# Side-chain substitutions in a nanobody designed against a plasmid stabilization protein

Target, a bacterial plasmid stabilization protein: MLYKIVLTRVAEKEYGYLFKHNRPIFERVKKALHSIALDPYQGKPLKLKLKGKWSYRVGMYRIIYSIDNNILTVFILDIGHRREVYR

Starting nanobody: QVQLQESGGGLVQAGGSLRLSCTYSGQTSDLAIFGWFRQAPGKERETVATIDLDDGKIQYADAVKGRFTISRDNAKDTVYLEMNSLKPEDTAVYYCASLSDFGPPRFDANWGQGTQVTVSS

Computed backbone of the complex, before any changes:
């Protein structure tokens, strides 16, 4: 199934920061967003206070997202270093 | 917005061949991915083949490897799925879909209406 991708303001800011300051990671995150659009269920489902959210690994970075199957949309909630996105 | 129209479906005997076409139009400058998907009666829609337009990488479902080929003709704004050695289990509605990467805040997914492929024994 192919999903639309929508970045929240938090995720958009982090994506833009990577574009400006870390192009190798930016390109890997962009490719990961395309992969998530093709199959968002390949990520790791999160539990407890993050239940209903998903995580996709890009090296030391994580993409945190939610899936809305009613509108075939993935909402990208955060992009950042693994120590920072679970806080 | 991108518009997609599939064609080339039909009835074919097992072992036969078909070529599906997907003509795309509209806002096409930011296309990032094309894909063919299929849905058989009583089953979930599944990926058949994808092409990443940034690096040209092509991926196939295991069930179609060696039998199906995805390709693109930029001059005709068309993506193809060549299907050879068709089997009854390939019977499904086939969909073309694309992802447009406009950059934040959104990446748009667009779907065709589907074309029926029926493979008889």
């Amino acid at each position: 199934m192919l999903y639309k991708i929508v970045l929240t303001r938090v995720a958009e800011k982090e994506y833009g920061y990577l574009f400006k300051h870390n192009r190798p990671i930016f390109e890997r995150v962009k490719k990961a967003l395309h992969s998530i659009a093709l199959d968002p269920y390949q990520g790791k489902p999160l539990k407890l206070k993050l239940k209903g959210k998903w995580s996709y690994r890009v090296g030391m970075y994580r993409i945190i997202y939610s899936i809305d199957n009613n509108i075939l949309t993935v909402f990208i909630l955060d992009i950042g270093h693994r120590r920072e996105v679970y806080r | 917005q991108v518009q997609l129209q599939e064609s080339g479906g039909g009835l074919v005997q097992a072992g036969g061949s078909l070529r599906l076409s997907c003509t795309y139009s509209g806002q096409t400058s930011d296309l990032a991915i094309f894909g063919w998907f299929r849905q058989a009666p009583g089953k979930e829609r599944e990926t058949v083949a994808t092409i990443d337009l940034d690096d040209g990488k092509i991926q196939y479902a295991d069930a179609v490897k060696g039998r199906f080929t995805i390709s693109r003709d930029n001059a005709k704004d068309t993506v193809y799925l060549e299907m050879n050695s068709l089997k009854p289990e390939d019977t499904a509605v086939y969909y073309c879909a694309s992802l447009s990467d406009f950059g934040p805040p959104r990446f748009d997914a667009n779907w065709g209406q589907g074309t029926q492929v029926t493979v008889s024994s």

The site on the target comprises the N-terminal residues M1 to Y3, the strand from K4 to L7, and helical surfaces carrying E12, Y15, K30, K31, L33, H34, A37 and L38. The nanobody's CDR3 runs along the strand, making backbone hydrogen bonds from P105 to target L7 and from F107 to target I5. Its CDR2 aspartates pair with target K30 and K31, while framework residues cover the target's N-terminus. Numbering is sequential along each chain and follows no antibody scheme.

All structures and binding effects described here come from computation, not experiment. Every substitution is in the nanobody, and each design is made from and compared with the working design, the best one so far.

## L99F + P104L + F107W

With L99F + P104L + F107W, predicted affinity is far lower. Beforehand, CDR3 residue L99 rests on target L2, H34 and A37, P104 on target E12 and Y15, and F107 on target I5, L7, L33 and H34. The variant has no reliable pose. All three side chains grow, so crowding is plausible, but no single one can be blamed.

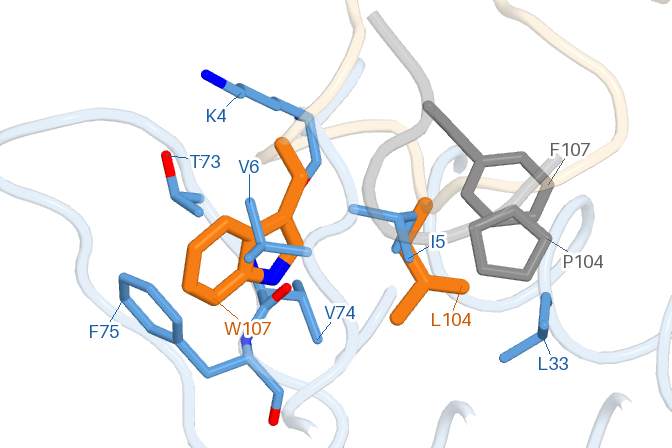
F107W and P104L, overlaid on the earlier pose near target K4, I5, V6 and L33, with old side chains gray, new ones orange and target residues blue. These views use one predicted model apiece and draw its polar contacts as dashes; the text counts only contacts that most of the models share.

## T50I + F107K

The pair T50I + F107K is predicted to be severely damaging, and the model cannot place the nanobody with confidence. T50, in CDR2, originally touches target L38. Lysine at 107 would bring a charge among the largely nonpolar target residues around the phenyl ring, a likely cost, though T50I may contribute.

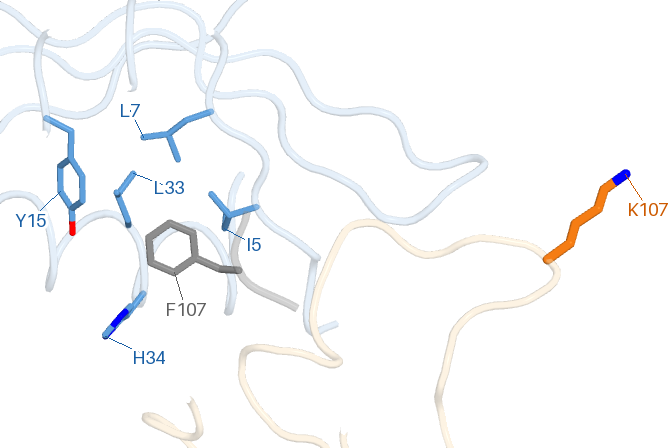
F107K, overlaid on the earlier pose, with target I5, L7, Y15, L33 and H34.

## S98D + R106G + A109T

S98D + R106G + A109T comes out far behind in the prediction. Within CDR3, S98 only grazes target L2, R106 skims target K4 to V6, and A109 lies against target L2 and K4. No dependable complex emerges. A new charge near the leucine or a loosened backbone beside the strand could be responsible.

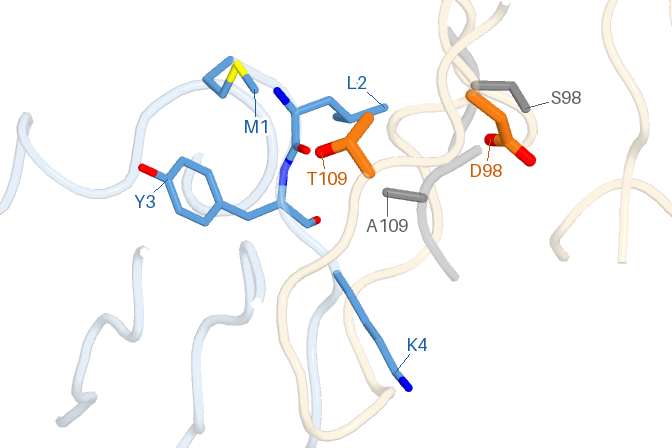
A109T and S98D, overlaid on the earlier pose, with target M1 to K4.

## A32E + D52E + L99V

By the model, A32E + D52E + L99V is much less likely to bind. CDR1 residue A32 starts at the edge of target H34, and D52 forms a salt bridge with target K31. Glutamate retains that charge but extends its reach, while valine shortens the side chain facing target L2. Without a credible pose, these effects cannot be separated.

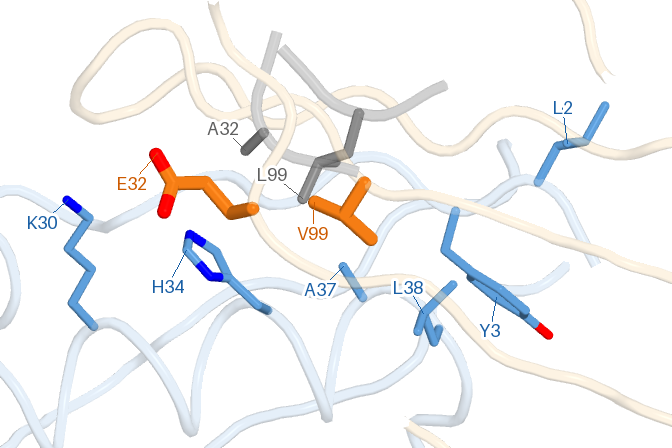
L99V and A32E with target L2, K30, H34 and A37.

## I33Y + A97V + D108R

I33Y + A97V + D108R is predicted to diminish binding sharply, leaving the complex uncertain. I33, in CDR1, sits against target H34 and L38, where tyrosine may be too bulky. A97 and D108 make only marginal contact with target L2 and K4, respectively, but arginine at 108 would put a positive charge near that lysine.

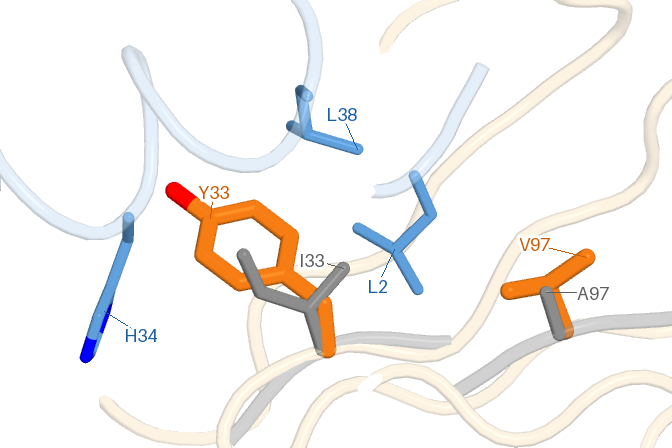
I33Y and A97V, overlaid on the earlier pose, with target L2, H34 and L38.

## L99Y + R106Y

Predicted affinity is much lower for L99Y + R106Y. Aromatic rings replace both the leucine against target L2, H34 and A37 and the arginine alongside the target strand. No trustworthy arrangement results, so it is unclear which ring, if either alone, is at fault.

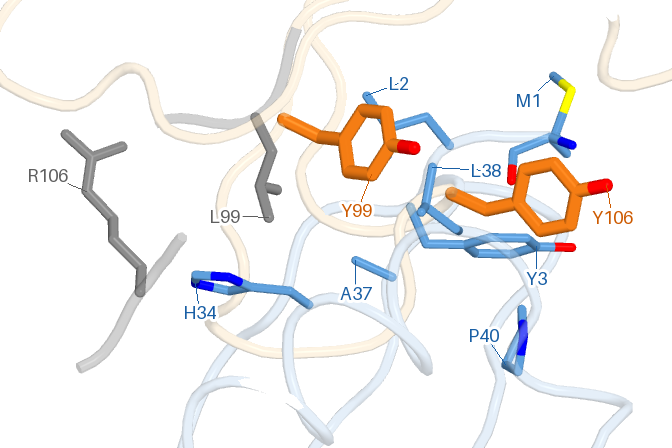
L99Y and R106Y, overlaid on the earlier pose, with target L2, Y3, H34 and A37.

## T50I + D52M + A109L

The combination T50I + D52M + A109L falls far behind in the prediction and yields no settled pose. Methionine cannot maintain the salt bridge from D52 to target K31, and the other substitutions add bulk beside target L38 and L2. Greater hydrophobicity evidently does not suffice here.

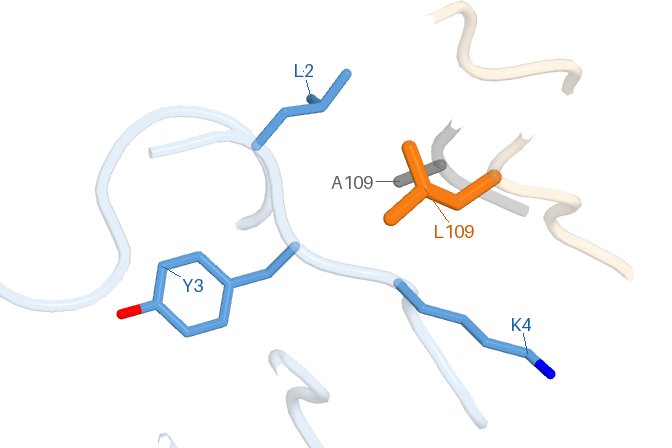
A109L with target L2, Y3 and K4.

## S98N + L99A + D108E

S98N + L99A + D108E is predicted to be highly damaging. Positions 98 and 108 are peripheral, whereas alanine at 99 removes most of the side chain that meets target L2, H34 and A37. Lost packing is a reasonable inference, although no reliable structure is available to support it.

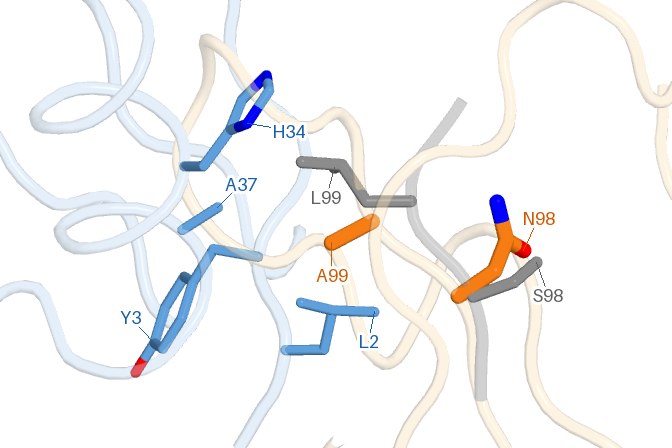
L99A and S98N, overlaid on the earlier pose, with target L2, Y3, H34 and A37.

## L99Y + P105G + A109T

L99Y + P105G + A109T is predicted to be tolerated, about level with the working design. Y99 keeps the leucine's contacts and adds target I5, while T109 still meets target L2 and K4. P104 trades target E12 for F19. However, both backbone hydrogen bonds to the target strand disappear, and F107 leaves target H34.

Gains and losses may cancel. L99Y and A109T can thus be accommodated in some settings, but the starting sequence remains the working design.

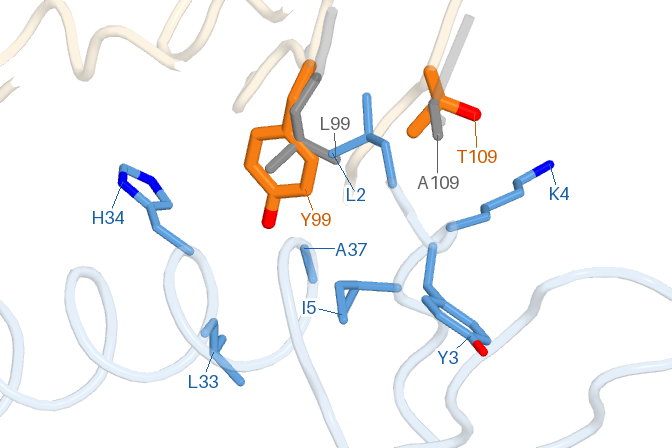
L99Y and A109T with target L2, K4, I5, H34 and A37.

## A32L + I33K

The model makes A32L + I33K far less likely to bind and finds no convincing pose. Leucine enlarges the small CDR1 residue bordering target H34. Lysine replaces a nonpolar contact with target H34 and L38, adding positive charge opposite a helix already rich in lysine. Either could be unfavorable.

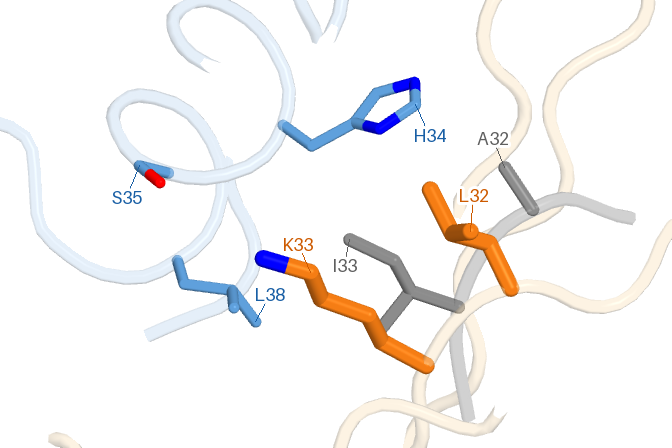
I33K and A32L with target H34, S35 and L38.

## P104G

P104G comes out ahead in the prediction and is carried into the working design. The proline lay against target E12 and Y15, whereas glycine makes no persistent contact, and nanobody A109 also loses target K4. These contacts do not explain the gain. Glycine may allow CDR3 a backbone conformation that proline forbids.

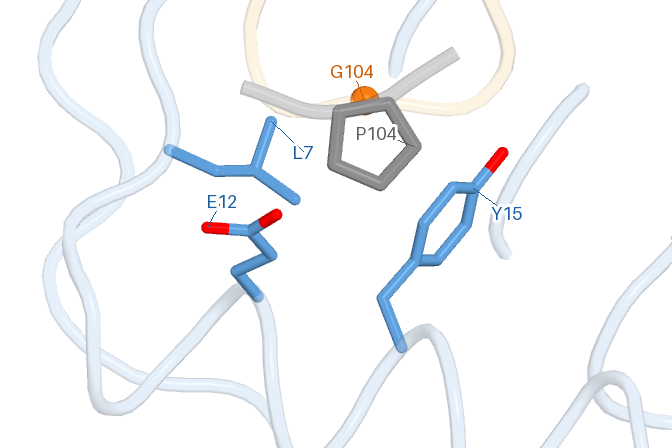
P104G with target L7, E12 and Y15.

## D101L

On its own, D101L is predicted to diminish binding greatly. The CDR3 aspartate hydrogen-bonds to target H34, which a leucine side chain cannot do, and the variant has no well-defined pose. This suggests that the position needs a polar or acidic group facing the target helix.

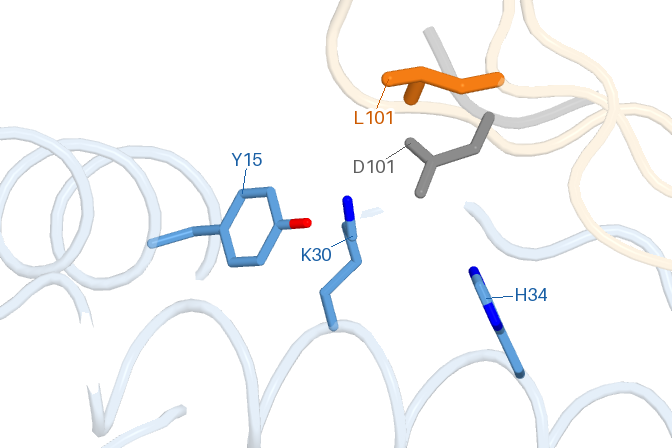
D101L with target Y15, K30 and H34.

## F107W

For F107W alone, predicted affinity is far lower and the complex becomes uncertain. F107 at this stage nestles among target I5, L7, Y15, L33 and H34, while its backbone bonds to I5. Tryptophan is also aromatic, so its larger size or different shape is the probable difficulty.

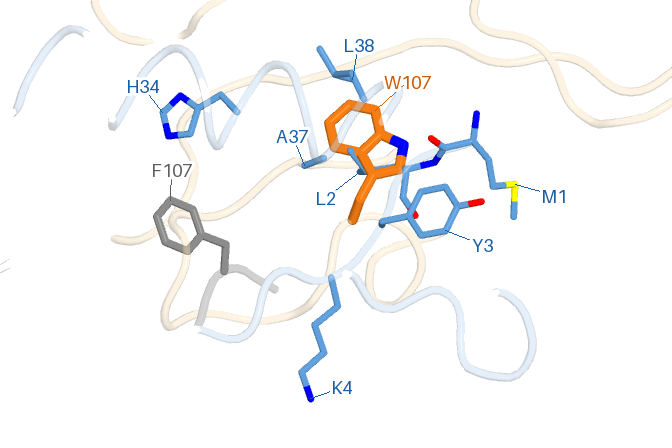
F107W, overlaid on the earlier pose, with target L2, K4, H34 and A37.

## D52E + D54N + R106W

D52E + D54N + R106W is predicted to be strongly damaging, with no dependable placement. Tryptophan removes the positive charge of R106 from beside target K4, but adds a large ring. Meanwhile, D54N gives up the salt bridge to target K30, and D52E lengthens the partner of target K31. Any relief of repulsion is apparently outweighed.

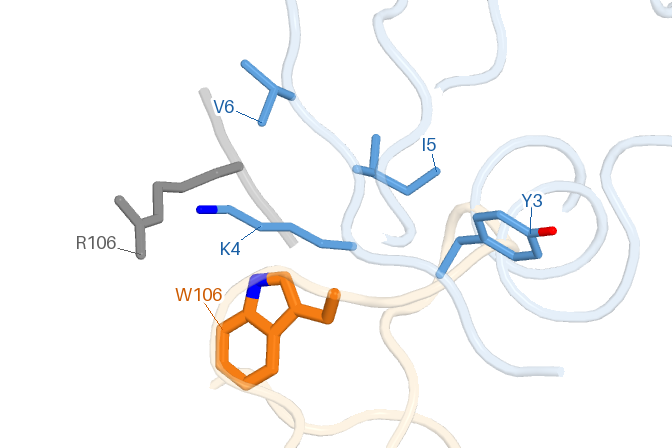
R106W, overlaid on the earlier pose, with target Y3 to V6.

## G104H

G104H comes out far behind in the prediction, and its pose is unresolved. The glycine has no lasting target contact to lose. Since it outperforms both proline and histidine, its value may lie in backbone freedom or in the absence of a side chain.

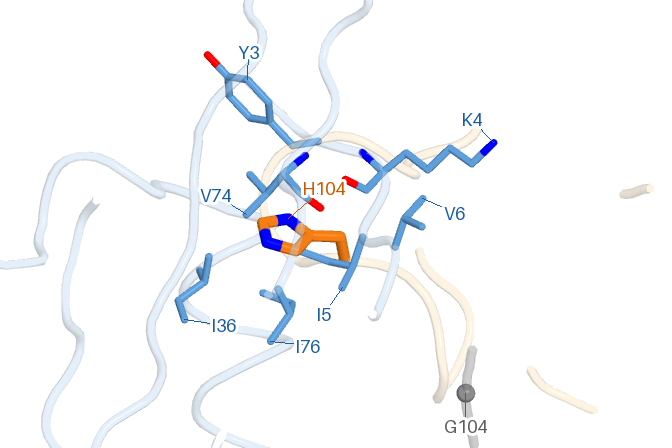
G104H, overlaid on the earlier pose, with target Y3 to V6.

## I33L + R106T + A109P

Together, I33L + R106T + A109P are predicted to boost binding, and all three enter the working design. T106 rests against target K4, where arginine had placed a like charge. P109 extends the alanine's contact with target L2 to Y3 and K4. Nanobody L33 keeps target L38 but releases H34, which nanobody A32 now meets, and framework W111 loses target M1.

Reduced repulsion and a closer fit along the strand are plausible causes, though no substitution is isolated.

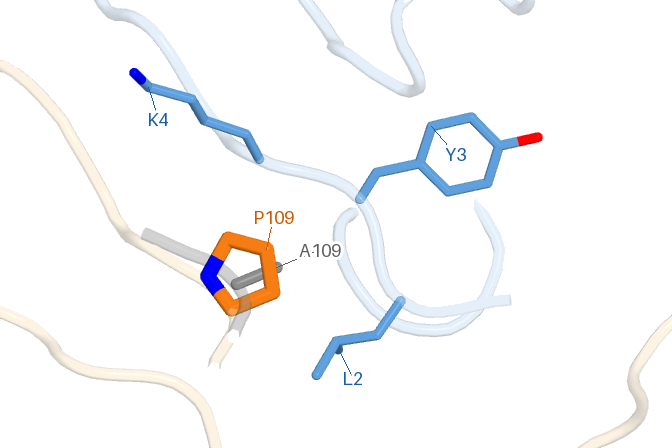
A109P with target L2, Y3 and K4.

## A32T + P105F

A32T + P105F is predicted to be advantageous and becomes the working design. T32 retains the alanine's packing on target H34 and adds hydrogen bonds to K30 and H34. F105 preserves the backbone bond to target L7 and gains contact with E12.

The surrounding contacts rearrange. Nanobody D52 now hydrogen-bonds to target H34, D54 lies against target K30, and D101 exchanges its bond to H34 for a salt bridge with K30. Nanobody L99 withdraws from target H34 and A37. The richer polar network may explain the gain, but the credit belongs to the pair.

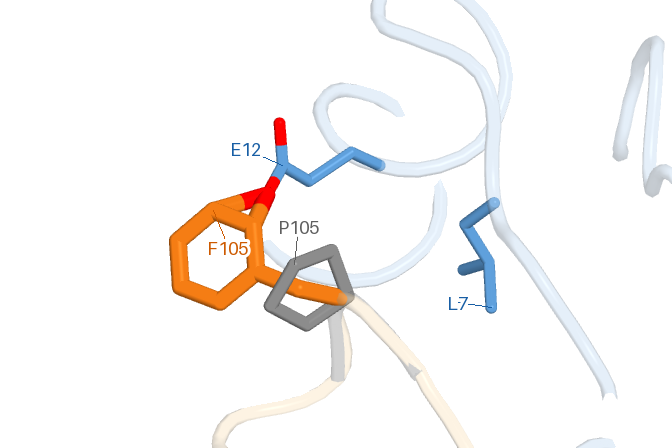
P105F with target L7 and E12.

## T32A + S98D + L99Q

With T32A + S98D + L99Q, the nanobody is much less likely to bind, by the model. Alanine removes the hydroxyl that bonds to target K30 and H34, while aspartate and glutamine bring polar groups toward target L2. No reliable pose remains to distinguish these possible costs.

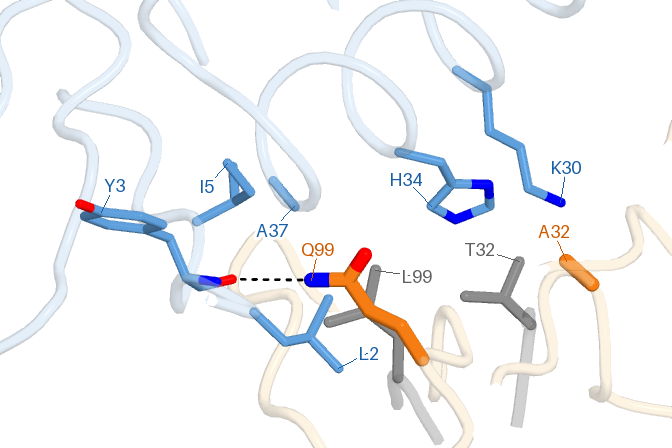
L99Q and T32A with target L2, K30, H34 and A37.

## L99I

L99I comes out behind in the prediction, so leucine is retained. Both isomers contact target L2, and nanobody F107 even gains target Y15, leaving the decline unexplained by contacts. Isoleucine's branch next to the backbone may suit this part of CDR3 less well.

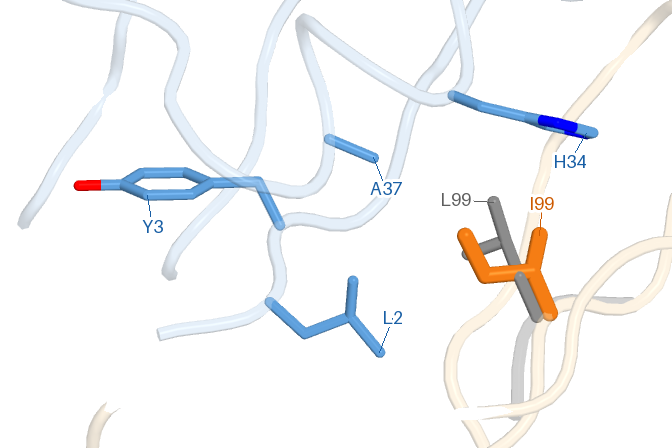
L99I with target L2, Y3, H34 and A37.

## The resulting design

The best design overall carries A32T + I33L + P104G + P105F + R106T + A109P. It comes out far ahead of the starting nanobody in the prediction, with a confidently modelled interface.

Final sequence: QVQLQESGGGLVQAGGSLRLSCTYSGQTSDLTLFGWFRQAPGKERETVATIDLDDGKIQYADAVKGRFTISRDNAKDTVYLEMNSLKPEDTAVYYCASLSDFGGFTFDPNWGQGTQVTVSS

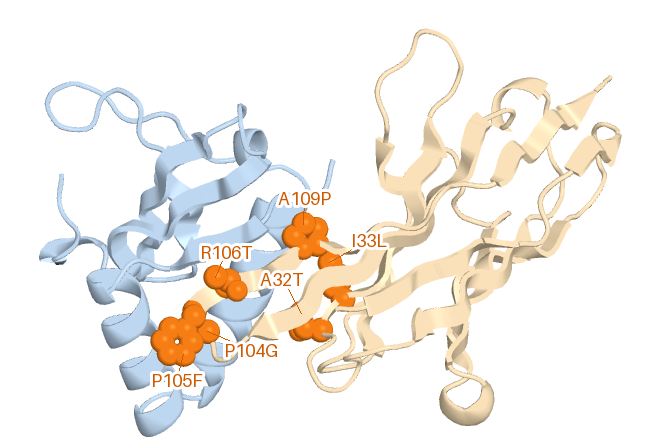
The whole final complex, with the target pale blue, the nanobody pale orange and side chains that differ from the start as orange spheres.

## What the target wants from a binder

Along the target strand, the predictions favor a CDR3 that makes backbone hydrogen bonds from position 105 to L7 and from 107 to I5. Phenylalanine at 107 fits against target I5, L7, K30 and L33, and glycine is preferred at 104. The favored combinations supply F105 against target E12, a small uncharged T106 against target K4 and V6, and P109 against target L2 to K4.

On the helix, they favor acidic and hydrogen-bonding side chains. Nanobody D54 and D101 pair with target K30, D52 and D55 pair with target K31, and T32 and D52 bond to target H34. Nonpolar contacts flank this network, with nanobody L33, F37 and T50 covering target L38, and L99 and W111 covering target L2.

The clearest substitutions to avoid, each predicted to be damaging alone, are tryptophan at 107, leucine at 101, histidine at 104 and, less severely, isoleucine at 99. Altering the CDR2 aspartates or placing lysine at 33 or 107 also appears unfavorable, although that evidence comes only from combined substitutions.